Fitting a minibinder to a Phytophthora AAA+ ATPase domain

A protein surface that mixes oily side chains with charged ones poses two problems at once. A binder gains by shielding the nonpolar groups from water, but it pays for every charge that it buries without a partner. The target here, an AAA+ ATPase domain-containing protein from Phytophthora, presented such a surface to a helical minibinder of 65 residues. All structures and binding outcomes came from computation, not from experiment.

The target sequence was: MEAPNDWNHGINQILADTVESTWVYAKYVVLLCGLPGAGNSVFSGFLAAGFREAIERQRNTDGTTPQVRVCGSGFHEAQANLLRGWGREMAEDDVKLSLQAADVVIIDEMHVTAADRQRIIAVVTSECARVGSEGAVVTVKLSYRDEAHALELNERSRRPLPPATVKVLFQQFAADTEVPAFTVESFAQPE

The starting binder was: MKLTPDEEAVLITKQRLKNIFKLAAFADKNNLTDEEARKIFDIVKKLEGRPLTYEMAVALHKAVQ

This is the structural model for those sequences.
Amino acid sequence: MEAPNDWNHGINQILADTVESTWVYAKYVVLLCGLPGAGNSVFSGFLAAGFREAIERQRNTDGTTPQVRVCGSGFHEAQANLLRGWGREMAEDDVKLSLQAADVVIIDEMHVTAADRQRIIAVVTSECARVGSEGAVVTVKLSYRDEAHALELNERSRRPLPPATVKVLFQQFAADTEVPAFTVESFAQPE
Amino acid sequence: MKLTPDEEAVLITKQRLKNIFKLAAFADKNNLTDEEARKIFDIVKKLEGRPLTYEMAVALHKAVQ
């Protein structure tokens, strides 16, 4: 399936500011923000393909090919309390392993609050320092029209959360004043 | 057909998650203390793509008591 035009535009802007920029980091980390059903996983797939295509066109340097990975399942954060907090730890470990294996890492999790984002950014910063790489973190928010839209998208998702939970998460998401580097519209795909 | 590194990483992540679900269920059923469960969790996450079996869980529980 082809990406929506809005997503293609957003992806092109992300690529222009990262791997196509004249200012180049050793690693780029894209931090997605969105509730279940917003299209995070589908967007991450299109974005990863975009990174790979852009890198292939620019592979004129030293014969090495930068690697792109999508990590996060949307699973670990939702499961944290049920798994004694182990879900969060597993998600952080997956980020570290991805950074060891790739130069572009797209983290496909909810990241609803600034605190959630800062926690993952700290993991990224620490791991980049450990491996001697300079990294840039880019936040991409998937937006909603309103709470009803978020509830509708969640209901259509593969693993919907209870509506009461979505309402709480949306209020946190809507109350967040942190400005993301990019915003794209949420777009649910049938499963 | 050979898996790409990305495909292999996805399968390992899925197996690691399955292992942690199994461990959580085992810990609840067998009334492990938080300290016991934590010690076993630290070992179990090193299995990566290897499945956690019931026999492994029992052996690990005995080892951390």

Each candidate was made from the baseline, meaning the best design up to that point, and was compared with it.

Against the target, F41->E in the binder's second helix made for a worse predicted binder. Neither the starting design nor this candidate could be placed reliably on the target, so contacts offered no explanation. Trading an aromatic ring for a carboxylate may have removed useful nonpolar surface. F41 was kept.

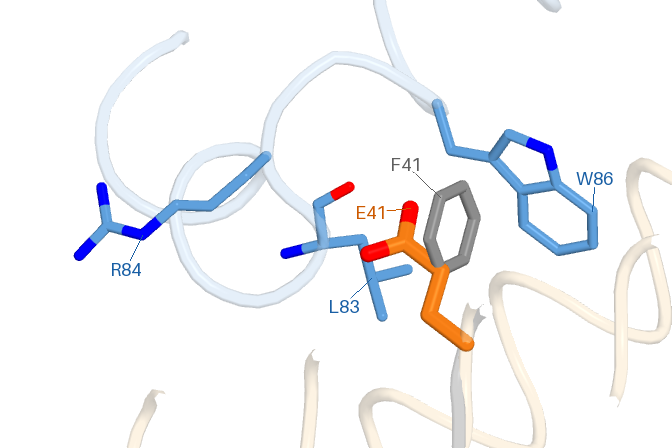
The F41->E edit near target L83, R84 and W86, with the old binder laid onto the new pose, the old side chain gray, the new one orange and target residues blue. Throughout, dashed lines are the polar contacts of just the one model drawn; some don't hold up in repeat predictions, and the text doesn't count them.

With R16->Q in the first helix, the binder was predicted to underperform the baseline. Glutamine preserved hydrogen bonding capacity but gave up arginine's charge and reach. The pose remained uncertain, leaving open which loss mattered, and the edit was dropped.

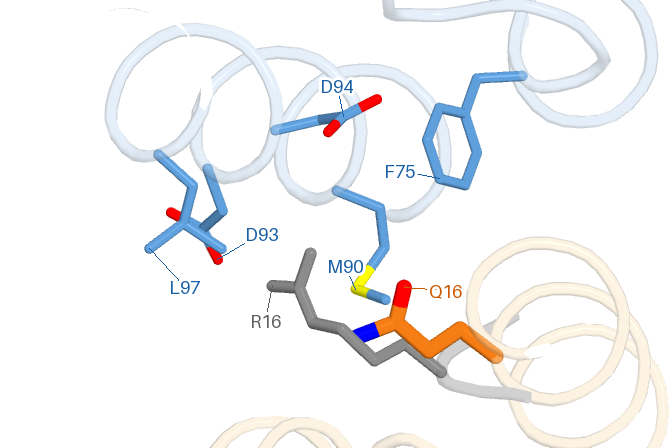
The R16->Q edit with target F75, M90, D93, D94 and L97.

In the L23->E/D28->G candidate, modelled binding was weaker than in the baseline. One edit put a charge in place of a hydrophobic side chain in the first helix, and the other introduced glycine, which tends to loosen helices. Without a dependable pose or separate variants, neither could be singled out, and both were discarded.

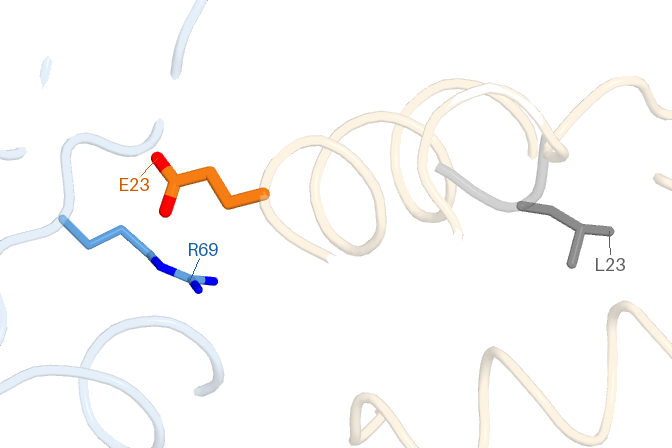
The L23->E edit and target R69, with the old binder superimposed on the new pose.

The computed effect of F21->R on binding was about neutral. Whereas the phenylalanine had no reliable placement, the new arginine in the first helix lay against target F75 and L83. It also came near the like charge of target R159, which may have offset any benefit from packing. The baseline retained F21.

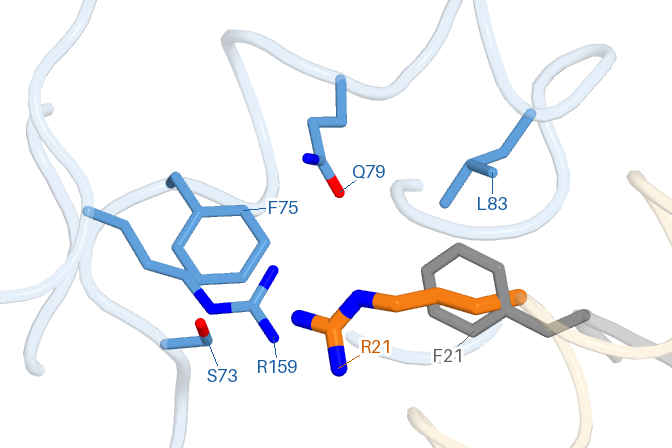
The F21->R edit with target S73, F75, Q79, L83 and R159.

Once K45->H was in the sequence, expected affinity was lower. Histidine is shorter than lysine and mostly uncharged at neutral pH, so this second-helix position may have needed length or positive charge. No trustworthy pose was available to check that inference, and lysine stayed.

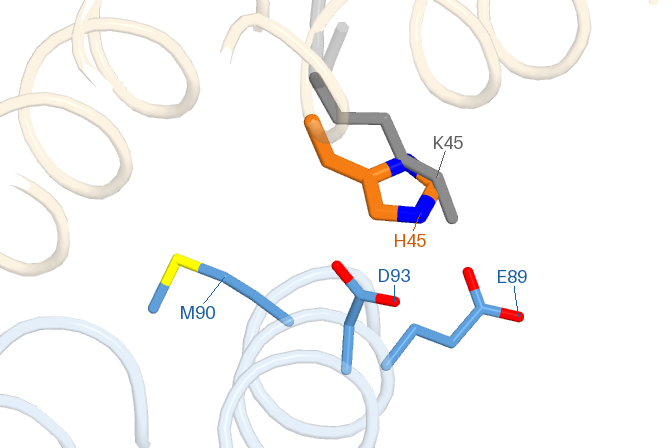
The K45->H edit with target E89, M90 and D93.

The edit A27->I made for a poorer binder in the predictions and was set aside. Isoleucine added bulk to the first helix, along with a branched shape that suits helices less well than alanine. Either could have been responsible, since the binding geometry was unresolved.

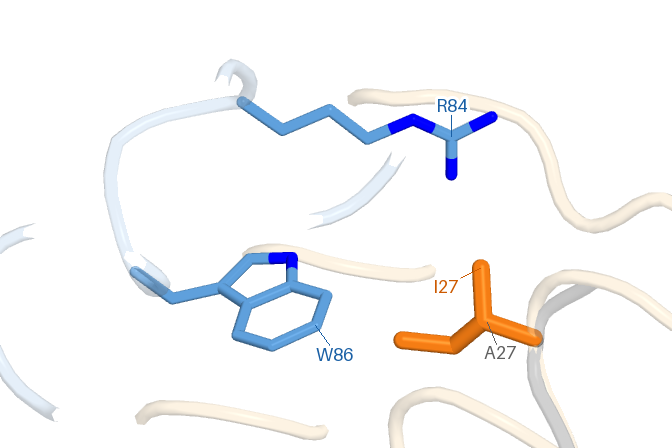
The A27->I edit beside target R84 and W86, with the old binder laid onto the new pose.

With R16->T/D34->G in place, the binder fell short of the baseline in predicted binding. Each helix lost a charge and gained a residue of modest or poor helix propensity. The result agreed with the earlier loss of R16, but the glycine might also have contributed, and no reliable contacts distinguished them. Neither edit was kept.

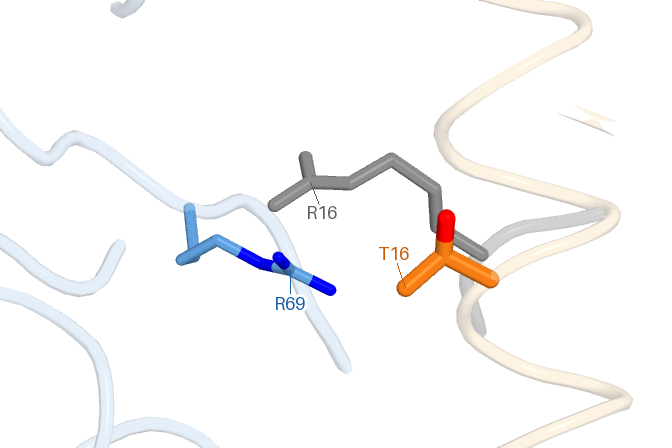
The R16->T edit and target R69, with the old binder overlaid on the new pose.

In the D42->K candidate, computed binding was about as strong as in the baseline. Tolerance of a full charge reversal suggested that little depended on this second-helix charge, although the pose was still unsettled. D42 remained.

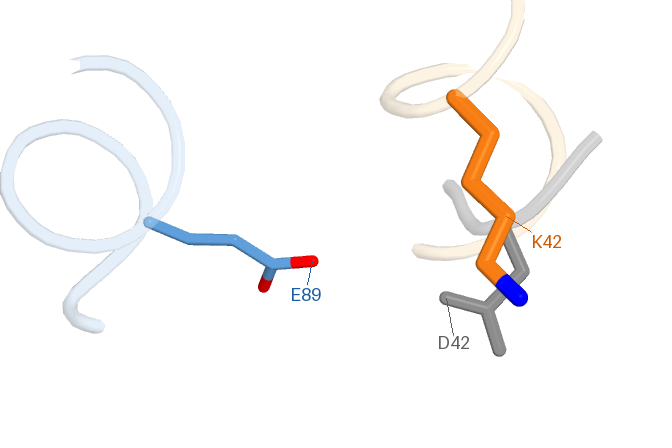
The D42->K edit with target E89.

The predicted effect of R38->K was also roughly neutral. This second-helix edit preserved a positive charge on a long, flexible side chain, which may explain the tolerance, though no contacts could be assigned. The baseline did not change.

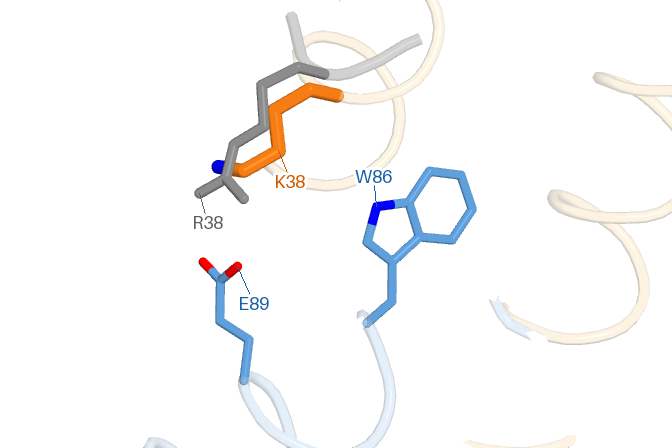
The R38->K edit with target W86 and E89.

Once A37->D/F41->H was introduced, modelled affinity fell. The edits lay about one turn apart on the second helix and together made that face more polar. Their separate effects were unknown, as was the binder's placement, and the pair was rejected.

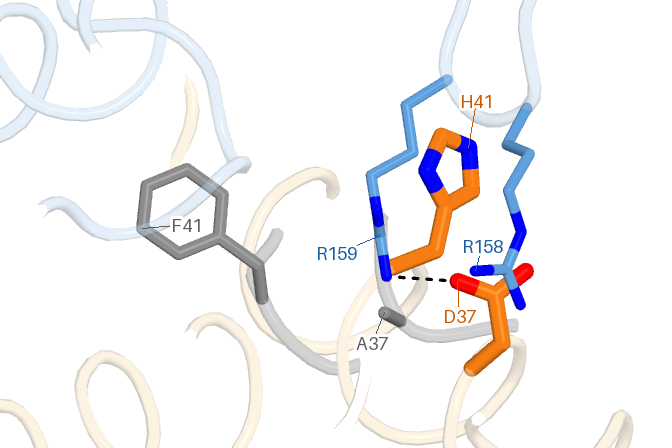
The A37->D/F41->H edits with target R158 and R159, the old binder being superimposed on the new pose.

Against the target, F41->Y made for a worse predicted binder, again without a dependable pose. Tyrosine retained the ring and added only a hydroxyl group. All three replacements at this position were more polar than phenylalanine, which suggested a preference for a fully nonpolar side chain. The starting design remained the baseline.

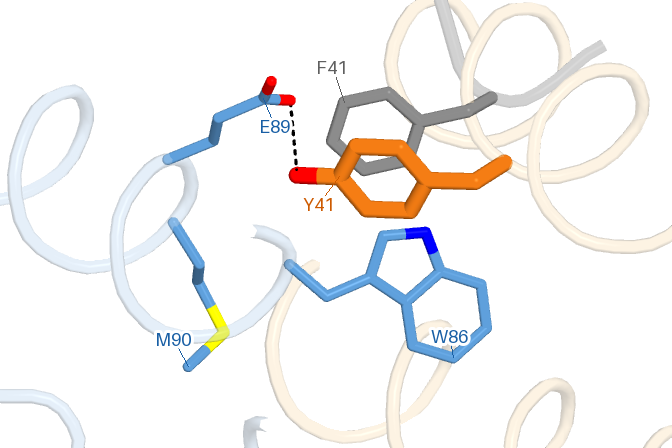
The F41->Y edit with target W86, E89 and M90.

With V10->D in the first helix, the binder was predicted to outperform the baseline. It now had a credible pose, in which D10 only grazed R69 on a target strand. An acidic group plausibly suited the neighborhood of an arginine better than valine did, but so slight a contact did not fully explain the gain. This candidate became the baseline.

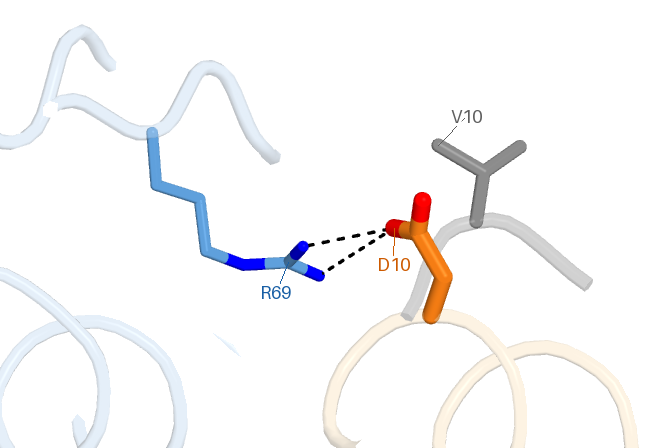
The V10->D edit with target R69.

In the I20->A candidate, modelled binding was stronger than in the baseline. Both the old and the new side chain rested on target M90, but the contacts around them in the first helix shifted. Binder F21 moved from target A78 to L83, binder R16 left target M90, and binder L17 left target G74. The smaller residue may have let the helix settle more comfortably against the hydrophobic patch, even at the cost of some contacts. A20 was carried forward.

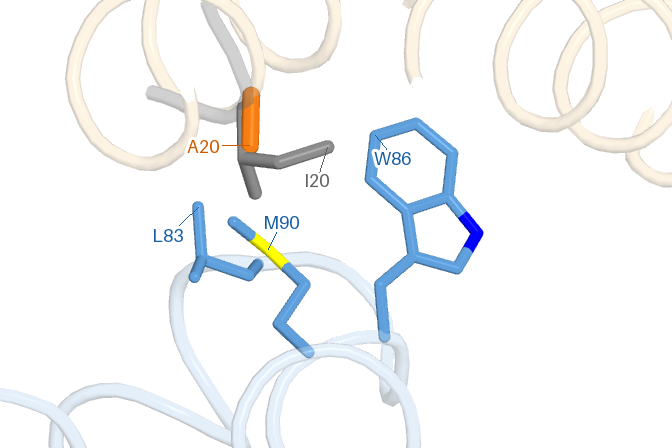
The I20->A edit with target L83, W86 and M90.

The computed effect of D6->Q/D34->K was about neutral. In the first helix, Q6 gave up the aspartate's salt bridge to target R69 while keeping the packing and backbone hydrogen bond there. It added hydrogen bonds to target Q67 and the V68 backbone, and touched target A101. Binder D10 took over the salt bridge to R69, while binder A9 and T13 lost their packing against target R69 and D94, respectively. In the second helix, D34 had paired with target R84, whereas K34 found no lasting partner. Gains and losses may have cancelled, and neither edit was adopted.

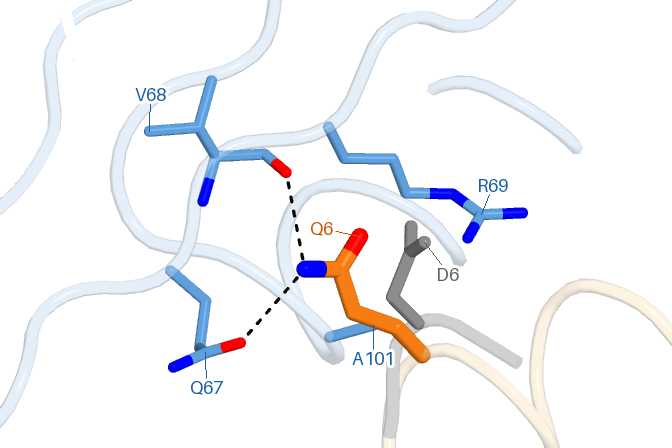
The D6->Q edit with target Q67, V68, R69 and A101.

Once A27->Y was in the sequence, predicted affinity was far lower. Alanine had sat against R84 in a target loop. Tyrosine reached both R84 and target W86, and binder F21 gained a contact with target L82, so the contacts alone did not account for the loss. Taken with the isoleucine result, it suggested that position 27 had room only for a small side chain. Alanine was retained.

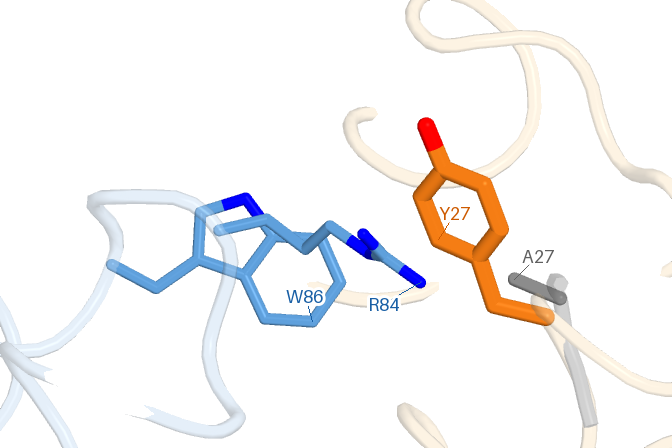
The A27->Y edit with target R84 and W86.

Against the target, D6->V/D10->N made for a better predicted binder. V6 lost the aspartate's salt bridge and backbone hydrogen bond to target R69, and lay against both Q67 and R69 of that strand. N10 formed a hydrogen bond to R69, which D10 had merely brushed. The same arginine gained hydrogen bonds from binder T13 and the backbone of binder A9. A network of neutral partners may have served it better than an exposed ion pair, although neither edit could be credited alone. Both entered the baseline.

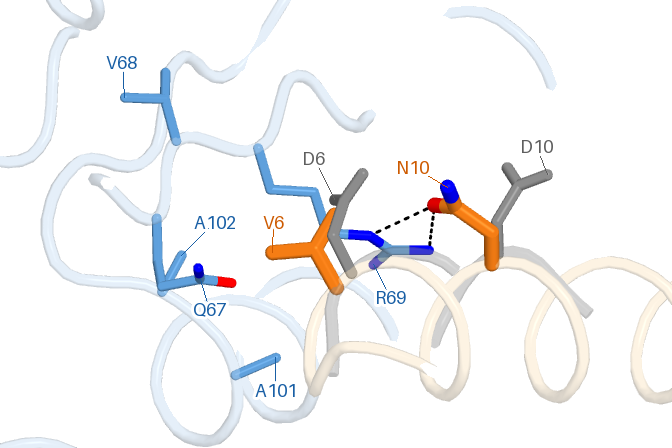
The D6->V/D10->N edits with target Q67, V68, R69, A101 and A102.

With P5->A in place, the binder roughly matched the baseline in computed binding. Proline, at the start of the first helix, had touched target Q67 and A101, while alanine reached only A101. The contact with Q67 therefore seemed to matter little, and the baseline kept P5.

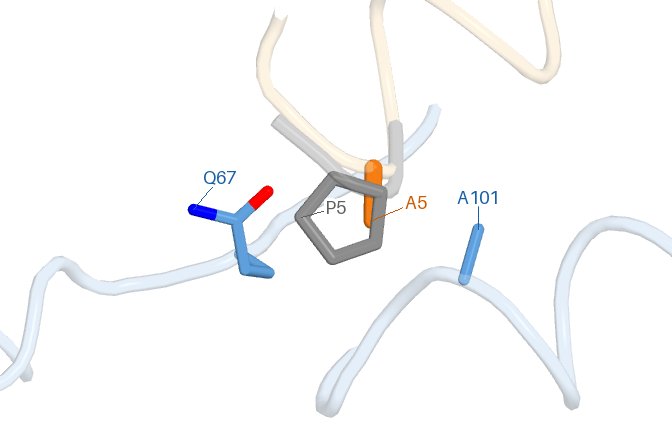
The P5->A edit with target Q67 and A101.

The best design overall carried D6->V/V10->N/I20->A relative to the start. It ranked far above the starting binder in predicted binding, and its interface was modelled with confidence.

Its sequence was: MKLTPVEEANLITKQRLKNAFKLAAFADKNNLTDEEARKIFDIVKKLEGRPLTYEMAVALHKAVQ

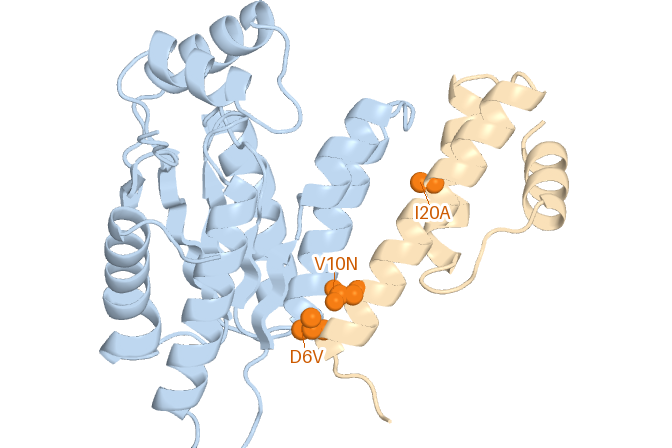
The whole final complex, with the target pale blue, the binder pale orange and the side chains that differ from the start as orange spheres.

The predictions favored a binder that met each region of the site with its own chemistry. Around target R69, they favored neutral hydrogen bonding partners, namely binder N10, T13 and the A9 backbone, with T13 also bonding to target D94. Modest nonpolar side chains flanked this network, binder V6 lying along the target strand and binder A9 and I12 against target L97.

In the hydrophobic center, binder L17 covered target F75, binder F21 met target N81 and L83, binder L23 met target W86, and binder F41 spanned target W86 and M90. Alongside these large residues, the predictions preferred alanine at binder position 20, against target L83 and M90, and at position 27, against target R84. Complementary charges completed the interface, with binder D28 and D34 pairing with target R84, binder R38 with target E89, and binder K45 with target E89 and D93.

Binder positions 5, 38 and 42 tolerated the edits tried, although the last two were varied only while the pose was uncertain. The predictions argued against bulk at positions 20 and 27, added polarity at 41, a return to valine at 10, and loss of the long, positive side chains at 45 and 16, even though R16 had no contact in the final model to explain its value.